# Mutating a Nanobody Against a DUF771 Domain-Containing Protein

## The target and its site

The target is a DUF771 domain-containing protein; DUF marks a domain of unknown function. The chain shown may be only one domain of it.

Target sequence: MIELLNLDVLNNIIDSRILMNSPQNKEDELTAWWDIEDLKRECKKGNQWCIDMLNYPPFKNELTKLKIVYYPKHNREGYSMVAKQMKQWLIENHSIIRESASIFRTS

The binder is a nanobody of 117 residues, numbered sequentially along the chain.

Starting binder sequence: QVQLQESGGGLVQPGGSLRLSCAASGSLSYKPQLGWYRQAPGKQREPVAISFSNGTVWYAEPVKGRFTISRDNAQNKVYLQMNSLKPEDTAVYYCWLGRYGYTGESWGQGTQVTVSS

Predicted complex (target, then binder):
């Protein structure tokens, strides 16, 4: 009963364990590359949200510098991502991604 | 619960320098995300400098080469060194901290920076 009063702590533990130890982590270790559909599935967000997130200048700069995301140069190219590194980046930067959504969705 | 307090703002002439400080109280999360944002009158709050969880830093184009974010983990402080200040830098500056494991983000109250002759 008293432990239920620490929902924030419990949610942090649950979120951390789901993100770090989920079956999807094992699947990502077998998959070398993600496309935009993989990102949509991981983020549980729509196509435009994911594109906006990837193109938000702080994130684009970081993801390009780390060589995690390869941005299309032509209209018919898709996004390509290093699956394991992208998943880890999303986990480690969850807070800034959530905070920034109000900015990059407006832009 | 982390509380943030900014300091170091003020009135400065163009070309001058200020160092903003952000002191965090309470425990910090592992691999925090840190940021400085600013809001000019009548404009939306915008990011100025962001330190990602791995410690790499992004700067907004208008401030590159003039502003430097840094931190002192032992004192739980984040800094923004602002050099070669311009009137366009006039804004309220906010410190932001993101914590691993939950969405309890913390904002400071803001500190006014005014660059004017």
């Amino acid at each position: 009963m008293i432990e239920l009063l620490n929902l924030d702590v419990l949610n942090n533990i649950i979120d951390s364990r789901i993100l770090m130890n989920s079956p999807q982590n094992k699947e990502d270790e077998l998959t070398a590359w993600w496309d935009i559909e993989d990102l949509k599935r991981e983020c549980k967000k729509g196509n435009q949200w994911c594109i906006d997130m990837l193109n938000y200048p702080p994130f684009k700069n970081e993801l390009t510098k780390l060589k995690i995301v390869y941005y299309p140069k032509h209209n018919r190219e898709g996004y390509s991502m290093v699956a394991k590194q992208m998943k880890q980046w999303l986990i480690e930067n969850h807070s800034i991604i959530r905070e920034s959504a109000s900015i990059f969705r407006t832009s | 619960q982390v509380q943030l307090q900014e300091s170091g703002g003020g009135l400065v002439q163009p070309g001058g320098s200020l160092r903003l400080s952000c002191a965090a109280s309470g425990s910090l999360s592992y691999k925090p995300q840190l940021g400085w944002y600013r809001q000019a009158p009548g404009k939306q709050r915008e990011p100025v400098a962001i330190s990602f969880s791995n410690g790499t830093v992004w700067y907004a184009e208008p401030v590159k080469g003039r502003f430097t974010i840094s931190r002192d983990n032992a004192q739980n402080k984040v800094y923004l060194q602002m050099n070669s200040l311009k009137p366009e830098d006039t804004a309220v500056y906010y410190c932001w901290l993101g914590r691993y494991g939950y969405t309890g983000e913390s904002w400071g109250q803001g500190t006014q920076v005014t660059v004017s002759s």

The site is mostly helical. One part offers the target's Pro57, Pro58, Phe59, Asn61 and Glu62; the other runs from Ile91 to Glu99. Greasy patches therefore sit beside acidic side chains, notably Glu62, Glu92 and Glu99. The binder meets them with its three CDR loops.

Everything reported here, structures and outcomes alike, is computed; nothing has been measured at the bench. Each step tests its mutations on the incumbent, the best design so far.

## Step 1: p.Thr56Ile + p.Glu105Phe

Problem: Thr56, in CDR2, hydrogen-bonds to the target's Glu62. Glu105, in CDR3, sits near the target's Glu99, which carries the same charge. What happens when both become hydrophobic?

Solution: The double mutant is a much poorer predicted binder, and the incumbent stays. The model does not settle on a binding pose, so no new contacts can be read. One likely factor is that isoleucine's side chain cannot hydrogen-bond to Glu62.

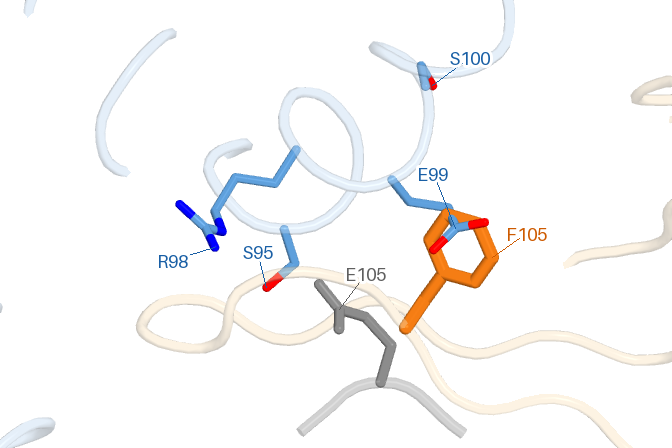
Close-up of p.Glu105Phe laid onto the earlier pose, with the old side chain gray, the new one orange and target residues including Arg98 and Glu99 blue. Each close-up shows one of several predicted models, with close polar atoms joined by dashes; the description keeps to bonds found in a majority of the models.

## Step 2: p.Gln33Leu + p.Phe52Met + p.Ser53Asn + p.Gly101His

Problem: In CDR1, the Gln33 side chain hydrogen-bonds to the target's backbone at Glu92, Ser95 and Ile96, and packs against Asn93 and Ile96. In CDR2, Phe52 packs against the target's Pro58, Phe59, Glu62, Trp89 and Ile96, while Ser53 hydrogen-bonds with Glu92 and Asn93. Gly101, in CDR3, has no steady target contact. Can all four change?

Solution: The predicted effect is strongly negative, so the incumbent is unchanged. The new side chains have no reliable placement. Leucine cannot replace glutamine's side-chain hydrogen bonds, which may contribute, but four mutations share this result.

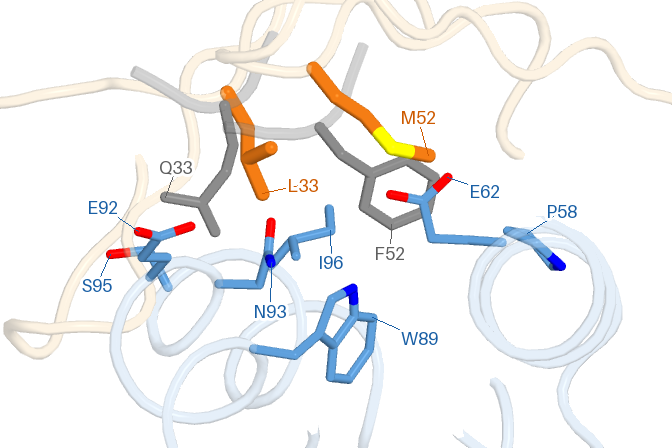
Close-up of p.Phe52Met and p.Gln33Leu laid onto the earlier pose, with target residues including Pro58, Glu92 and Ile96.

## Step 3: p.Gln33Ala + p.Phe52Leu + p.Tyr102Met + p.Glu105Trp

Problem: Gln33 and Phe52 hold the contacts described in step 2. In CDR3, the backbone of Tyr102 hydrogen-bonds to the target's Ser95, and Glu105 sits near like-charged Glu99. Does this set serve better?

Solution: Predicted binding is far weaker, and the incumbent holds. Again the modelled complex is too uncertain to show what the new residues touch. Ala33 and Leu52 are both smaller than the residues they replace, so they probably fill the site less well.

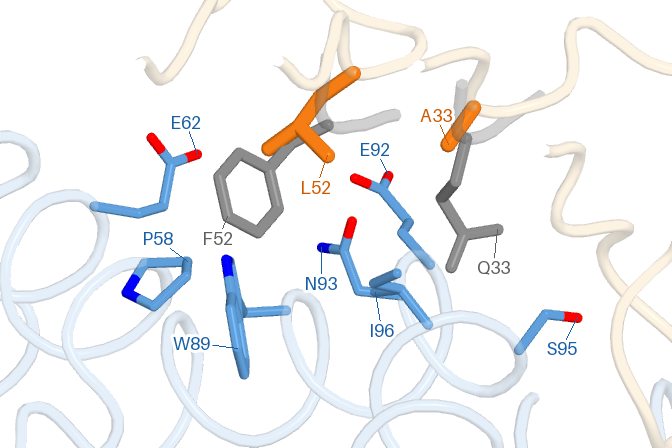
Close-up of p.Phe52Leu and p.Gln33Ala laid onto the earlier pose, with target residues including Pro58, Glu62 and Ile96.

## Step 4: p.Lys31Ile + p.Gln33Asn

Problem: Lys31, in CDR1, forms a salt bridge with the target's Glu92, beside Gln33 and its hydrogen bonds to the target's backbone. What if the lysine turns greasy and the glutamine gets shorter?

Solution: The pair is expected to hurt badly, and neither mutation is kept. No trustworthy pose emerges. Ile31 has no charge to offer Glu92, a plausible part of the loss, though the pair cannot be separated here.

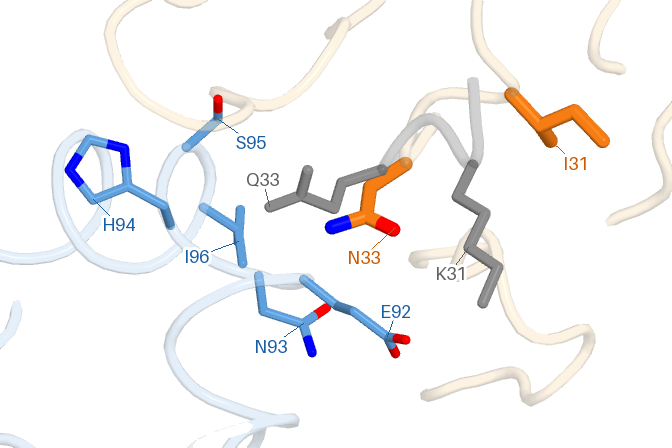
Close-up of p.Gln33Asn and p.Lys31Ile laid onto the earlier pose, with target residues including Glu92, Asn93 and Ser95.

## Step 5: p.Gln33Ile + p.Phe52Val

Problem: Gln33 still bonds to the target's backbone around Glu92 to Ile96, and Phe52 still packs across Pro58, Phe59, Glu62, Trp89 and Ile96. Can two branched, greasy residues take over?

Solution: This is a much poorer predicted binder, and the incumbent remains. The placement is again too unsure to read. Val52 offers less surface than phenylalanine, and Ile33 has no hydrogen-bonding side chain; either could matter.

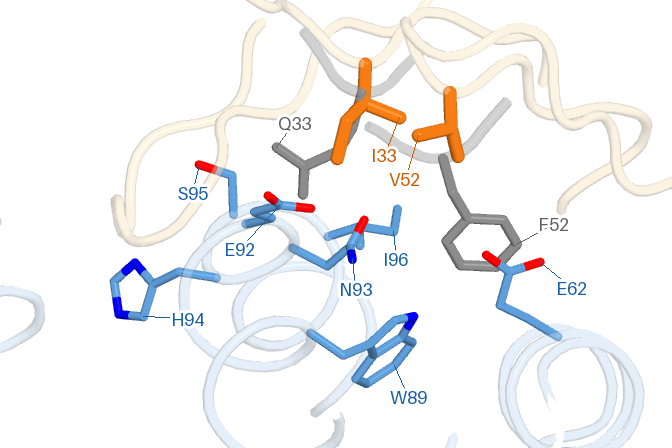
Close-up of p.Phe52Val and p.Gln33Ile laid onto the earlier pose, with target residues including Glu62, Trp89 and Ser95.

## Step 6: p.Asn54Ser + p.Thr103Ser

Problem: Asn54, in CDR2, hydrogen-bonds to the target's Glu62. Thr103, in CDR3, only grazes the target's His94 and Arg98. What do two serines do?

Solution: Predicted binding is far stronger, and both mutations carry forward in a new incumbent. Ser54 keeps the hydrogen bond to Glu62, and Ser103 lightly meets Ser95. Yet Ser53 loses its bond to the Glu92 backbone, and the Tyr102 backbone loses its bond to Ser95. The contacts do not explain so large a gain.

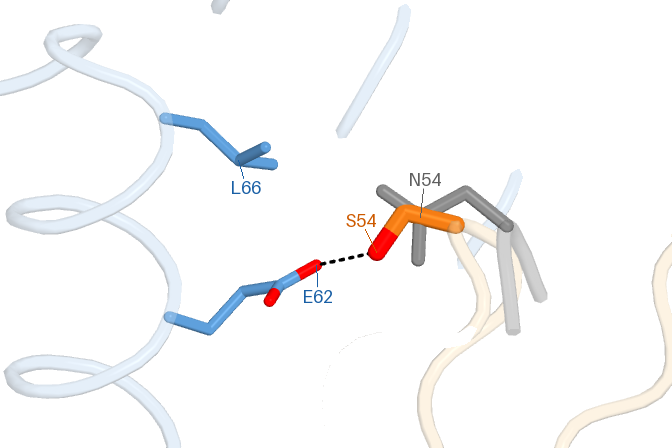
Close-up of p.Asn54Ser with the target's Glu62 and Leu66.

## Step 7: p.Val57Leu + p.Arg99Glu

Problem: Val57, in CDR2, makes slight contact with the target's Asn61 and Lys65. Arg99, in CDR3, just reaches Ser95. Is there gain in a longer greasy residue and a reversed charge?

Solution: The predicted effect is strongly negative, so the incumbent stays. Leu57 still grazes Asn61, and the Glu99 backbone gains a hydrogen bond to Ser95. Elsewhere, Lys31 loses its salt bridge with Glu92, Gln33 its bond to the Ser95 backbone, and Phe52 its packing on Trp89. These losses may contribute, but they do not clearly account for the size of the drop.

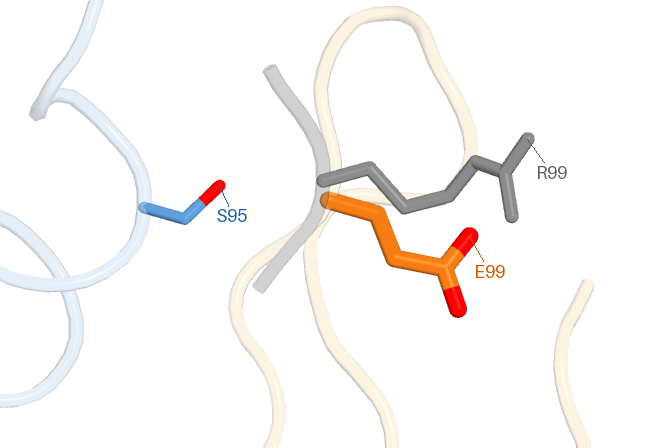
Close-up of p.Arg99Glu with the target's Ser95.

## Step 8: p.Tyr100Arg + p.Tyr102Ser

Problem: In CDR3, Tyr100 hydrogen-bonds to the target's Gln88 and packs on Glu92, while Tyr102 packs on His94. Can arginine and serine do these jobs?

Solution: Predicted binding is about level, so the incumbent is retained. Arg100 packs on Glu92 and forms a salt bridge with it; the backbones of Ser102 and Gly101 bond to Ser95 and Glu92. The same three contacts vanish as in step 7, including the Lys31 salt bridge. Gains and losses plausibly offset each other.

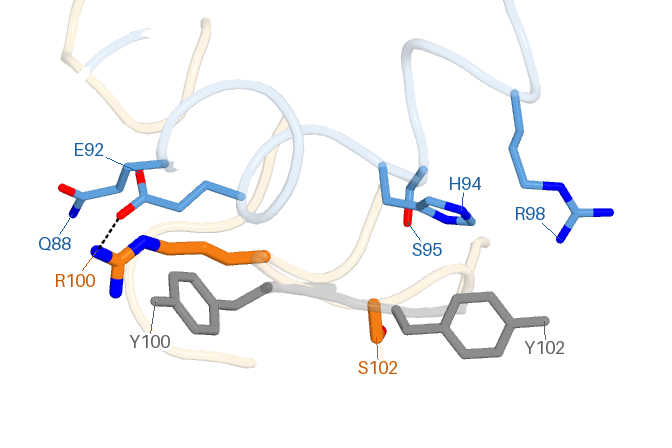
Close-up of p.Tyr100Arg and p.Tyr102Ser with target residues including Gln88, Glu92 and Ser95.

## Step 9: p.Gln33Pro + p.Ser54Arg + p.Thr56Ile + p.Gly101His

Problem: Gln33 bonds to the target's backbone at Glu92, Ser95 and Ile96. Ser54 and Thr56 both hydrogen-bond to Glu62, and Gly101 lies lightly against Ile91, Glu92, His94 and Ser95. How does the incumbent take four changes here?

Solution: It becomes a much poorer predicted binder, and none of the four is kept. The model gives no dependable view of the new contacts. Pro33 and Ile56 both lack side chains that can hydrogen-bond, a likely handicap, though the blame cannot be divided.

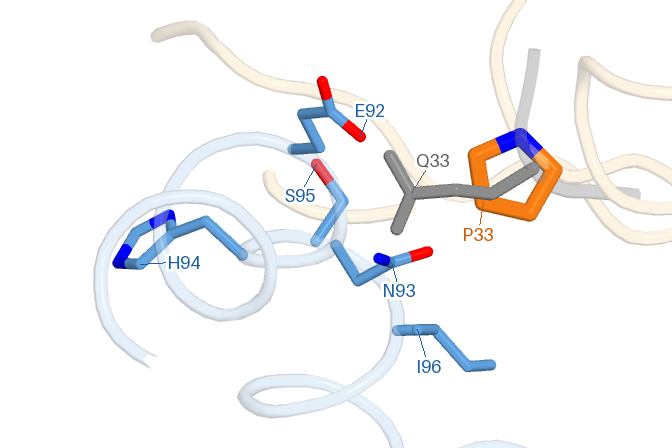
Close-up of p.Gln33Pro laid onto the earlier pose, with target residues including Glu92, Asn93 and Ile96.

## Step 10: p.Tyr100Ile + p.Gly101Arg

Problem: Tyr100 bonds to the target's Gln88 and packs on Glu92; its neighbor Gly101 makes only light contact. What if the first turns greasy and the second gains a long, charged side chain?

Solution: The pair is expected to hurt, and the incumbent stands. Ile100 only skims Ile91, Glu92 and Ser95, and Arg101 skims Ser95. The Lys31 salt bridge and some Gln33 contacts also disappear. Isoleucine offers neither tyrosine's hydrogen bond nor a charge for Glu92, which may explain part of this.

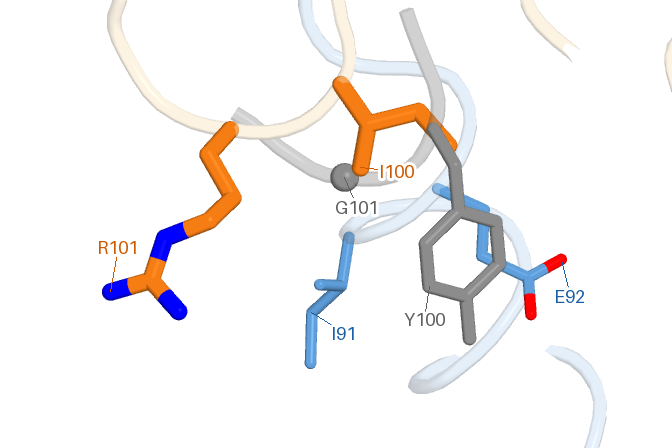
Close-up of p.Tyr100Ile and p.Gly101Arg, the old binder laid onto the new pose, with the target's Ile91 and Glu92.

## Step 11: p.Gln33Asn + p.Tyr100Arg + p.Gly104Ser

Problem: Gln33 bonds to the target's backbone, Tyr100 works on Gln88 and Glu92, and Gly104, in CDR3, has no steady target contact. Do these three changes work together?

Solution: This is a better predicted binder, and all three mutations join the incumbent. Asn33 hydrogen-bonds to Asn93, Arg100 packs on Glu92 and forms a salt bridge with it, and Ser104 lightly touches Ser95. The Lys31 salt bridge, the Phe52 contact with Trp89 and the Ser53 backbone bond to Asn93 are lost. Arginine's positive charge suits Glu92, but the gain belongs to the set.

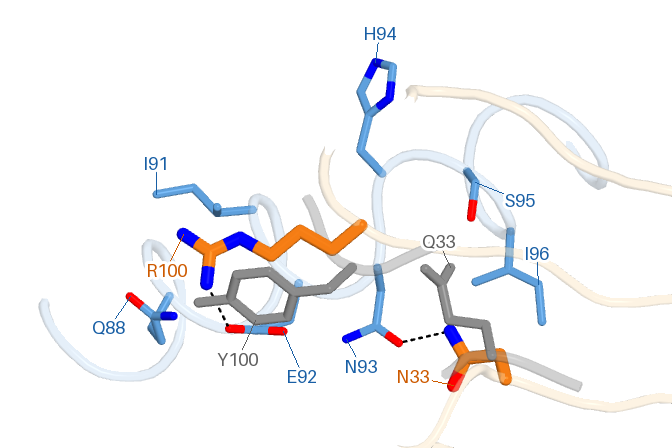
Close-up of p.Gln33Asn and p.Tyr100Arg with target residues including Glu92, Asn93 and Ser95.

## Step 12: p.Asn33Tyr + p.Gly98Ser

Problem: Asn33 now hydrogen-bonds to the target's Asn93, and Gly98, in CDR3, lightly touches Ser95. Is there room for more side chain at both?

Solution: Predicted binding is far weaker, and the incumbent stays. Tyr33 bonds to the Glu92 backbone and packs on Ile96; Ser98 grazes Ser95 and Ile96. Meanwhile Trp96 leaves Ser95, Glu105 loses a salt bridge with Arg98, and Trp107 leaves Glu99. Tyrosine's bulk may disturb the fit.

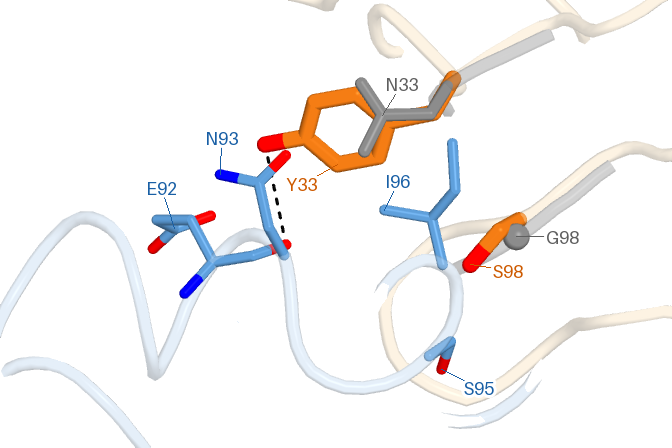
Close-up of p.Asn33Tyr and p.Gly98Ser, the old binder laid onto the new pose, with target residues including Glu92, Asn93 and Ile96.

## Step 13: p.Phe52Asn + p.Trp96Leu + p.Arg99Asp + p.Ser104Lys

Problem: Phe52 packs on the target's Pro58, Phe59, Glu62 and Ile96. Trp96, in CDR3, packs on Ser95, Ile96 and Glu99, while Arg99 and Ser104 only brush Ser95. What follows from replacing all four?

Solution: The predicted effect is strongly negative, and the incumbent is untouched. No convincing pose forms. Asn52 is polar where phenylalanine met greasy residues, and Leu96 is smaller than tryptophan; both plausibly cost packing.

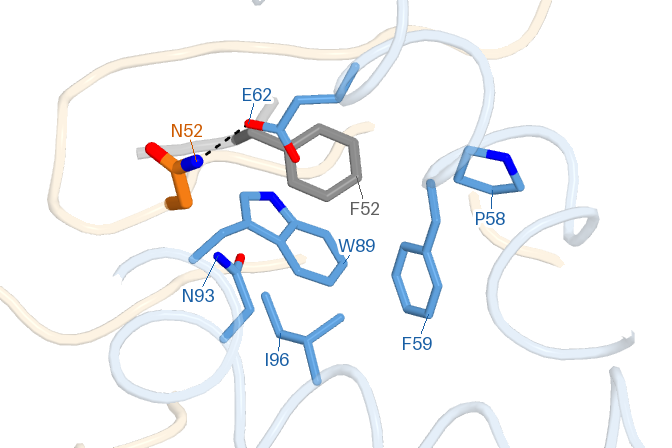
Close-up of p.Phe52Asn with target residues including Pro58, Phe59 and Ile96.

## Step 14: p.Phe52Tyr + p.Glu105Pro

Problem: Phe52 keeps its packing role. Glu105 forms a salt bridge with the target's Arg98 but also sits near like-charged Glu99. Will a close aromatic relative and a proline do?

Solution: The result is a much poorer predicted binder, so neither mutation is adopted. The new contacts cannot be judged. Tyr52 keeps an aromatic ring but adds a polar hydroxyl, perhaps unwelcome in a largely greasy spot; Pro105 may be equally responsible.

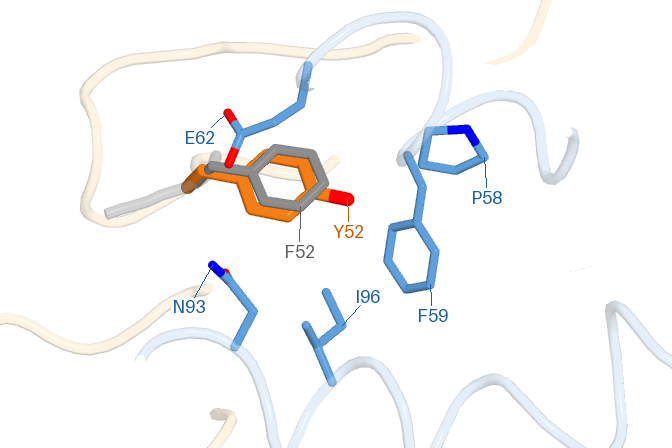
Close-up of p.Phe52Tyr laid onto the earlier pose, with target residues including Pro58, Phe59 and Ile96.

## Step 15: p.Val57Leu + p.Arg99Glu + p.Tyr102Ser + p.Glu105Ser

Problem: Val57 and Arg99 touch the target only lightly, and Tyr102 now has no steady contact. Glu105 pairs with Arg98 while facing Glu99's like charge. What does changing all four do?

Solution: Predicted binding is stronger, and all four mutations enter the new incumbent. The backbones of Leu57, Glu99 and Ser102 hydrogen-bond to Asn61, Ser95 and Ser95 respectively, and Ser105 lightly touches Glu99. Gly101 gains a backbone bond with Glu92, and Ser103 packs on His94 and bonds to Arg98. Removing the like charge near Glu99 may help. The first two mutations fared badly in step 7, so context matters.

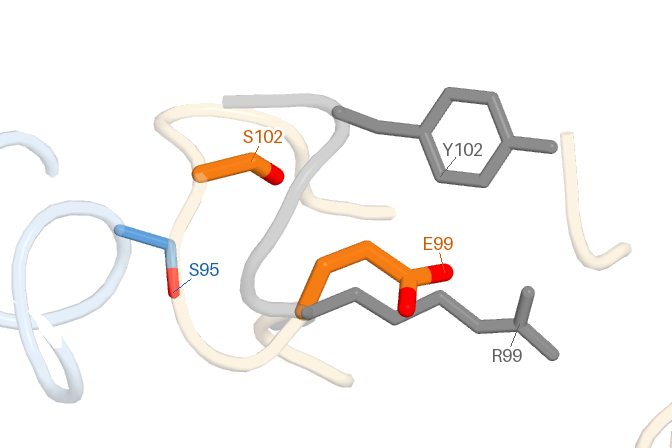
Close-up of p.Arg99Glu and p.Tyr102Ser with the target's Ser95.

## Step 16: p.Phe52Lys + p.Gly98Ile + p.Ser102Phe + p.Ser103Thr

Problem: Phe52 packs on Pro58, Phe59, Glu62 and Ile96, and Gly98 grazes Ser95. Ser102 shares a backbone bond with Ser95, while Ser103 packs on His94 and bonds to Arg98. Can this group be replaced?

Solution: The set is expected to hurt badly, and the incumbent remains. The modelled interface is too uncertain to interpret. Lys52 puts a charge among greasy target residues, a probable cost, but the other three changes may weigh as much.

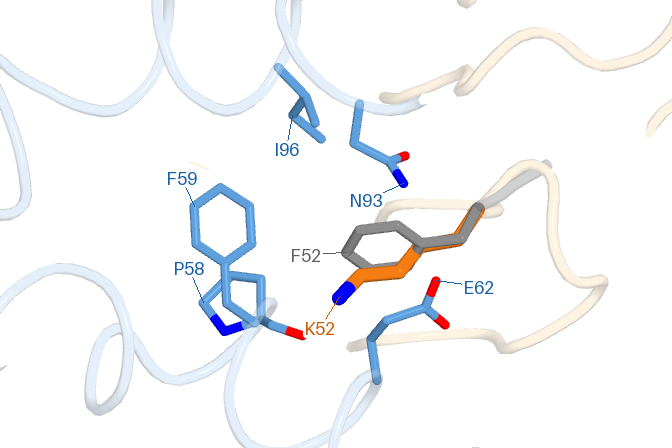
Close-up of p.Phe52Lys laid onto the earlier pose, with target residues including Pro58, Phe59 and Glu62.

## Step 17: p.Gly98Leu + p.Gly101His

Problem: Gly98 lightly touches the target's Ser95, and Gly101 shares a backbone hydrogen bond with Glu92. Do these glycines tolerate side chains?

Solution: This is a much poorer predicted binder, and the incumbent keeps both glycines. Leu98 does pack on Ser95 and Ile96, and Ser105 bonds to Glu99, but His101 has no steady contact. Asn33 loses Asn93, Ile50 loses Ile96, and Trp96 loses Ser95. The added bulk may crowd the loop.

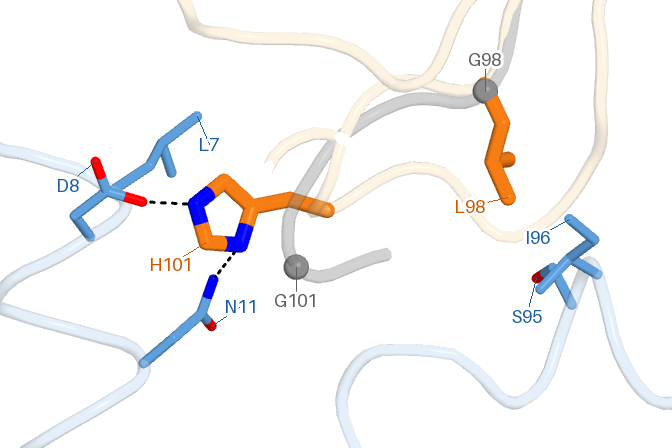
Close-up of p.Gly101His and p.Gly98Leu, the old binder laid onto the new pose, with target residues including Asn11, Ser95 and Ile96.

## Step 18: p.Thr56Tyr + p.Ser103Arg

Problem: Thr56 hydrogen-bonds to the target's Glu62 and packs on it. Ser103 packs on His94 and bonds to Arg98. Do larger residues gain more?

Solution: Predicted binding is weaker, and the incumbent stays. Tyr56 packs on Asn61, Glu62 and Lys65, and Arg103 on His94. New framework contacts appear, but Phe52 leaves Ile96 and the Leu57 backbone loses Asn61. Arg103 also brings a like charge close to Arg98, a likely penalty.

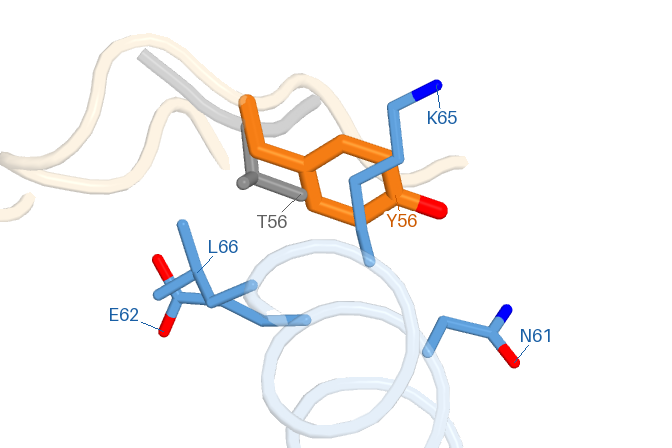
Close-up of p.Thr56Tyr with target residues including Asn61, Glu62 and Lys65.

## The overall best design

The design from step 15 is the overall best, and a far better predicted binder than the start. It carries nine mutations: p.Gln33Asn + p.Asn54Ser + p.Val57Leu + p.Arg99Glu + p.Tyr100Arg + p.Tyr102Ser + p.Thr103Ser + p.Gly104Ser + p.Glu105Ser.

Final binder sequence: QVQLQESGGGLVQPGGSLRLSCAASGSLSYKPNLGWYRQAPGKQREPVAISFSSGTLWYAEPVKGRFTISRDNAQNKVYLQMNSLKPEDTAVYYCWLGERGSSSSSWGQGTQVTVSS

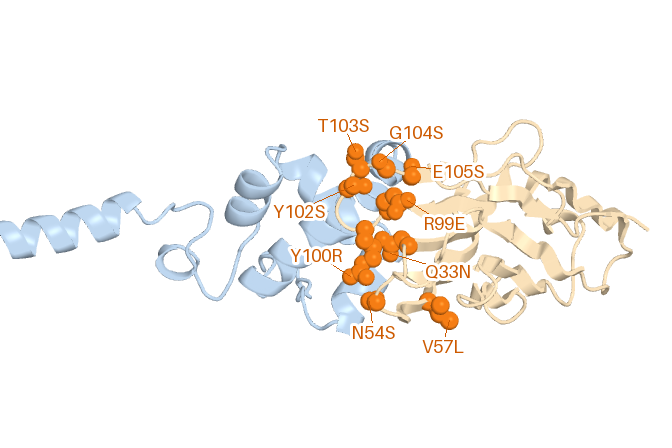
The whole final complex, target pale blue and binder pale orange, with the side chains that differ from the start as orange spheres.

## What this target wants from a binder

The predictions favor a greasy CDR2 core against the target's Pro57, Pro58, Phe59 and Ile96. Phe52 is its best-tested member: Met, Leu, Val, Asn, Tyr and Lys all come out much poorer, though always alongside other mutations. Ile50 and Trp58 pack there too but are never varied.

Next to that core, small hydroxyl side chains at 54 and 56 suit Glu62. Every set that replaces Thr56 does worse. At position 33, the final asparagine bonds to Asn93, yet the same mutation fails beside p.Lys31Ile, so its value depends on its partners.

In CDR3, a positive residue at 100 suits Glu92, and Trp96 supplies broad packing. Small residues at 98 and 101 look safest: each set that enlarges either glycine does worse. Serine at 102 and 103 fits the best design, while arginine at 103 risks repulsion from Arg98. A serine at 105 avoids placing a negative charge near Glu99, though its own effect is never isolated.

What to avoid, then, is polarity or lost bulk at 52, a greasy residue at 56, and bulk at 98 or 101. Because mutations are always tested in groups, these are leanings to test singly, not settled rules.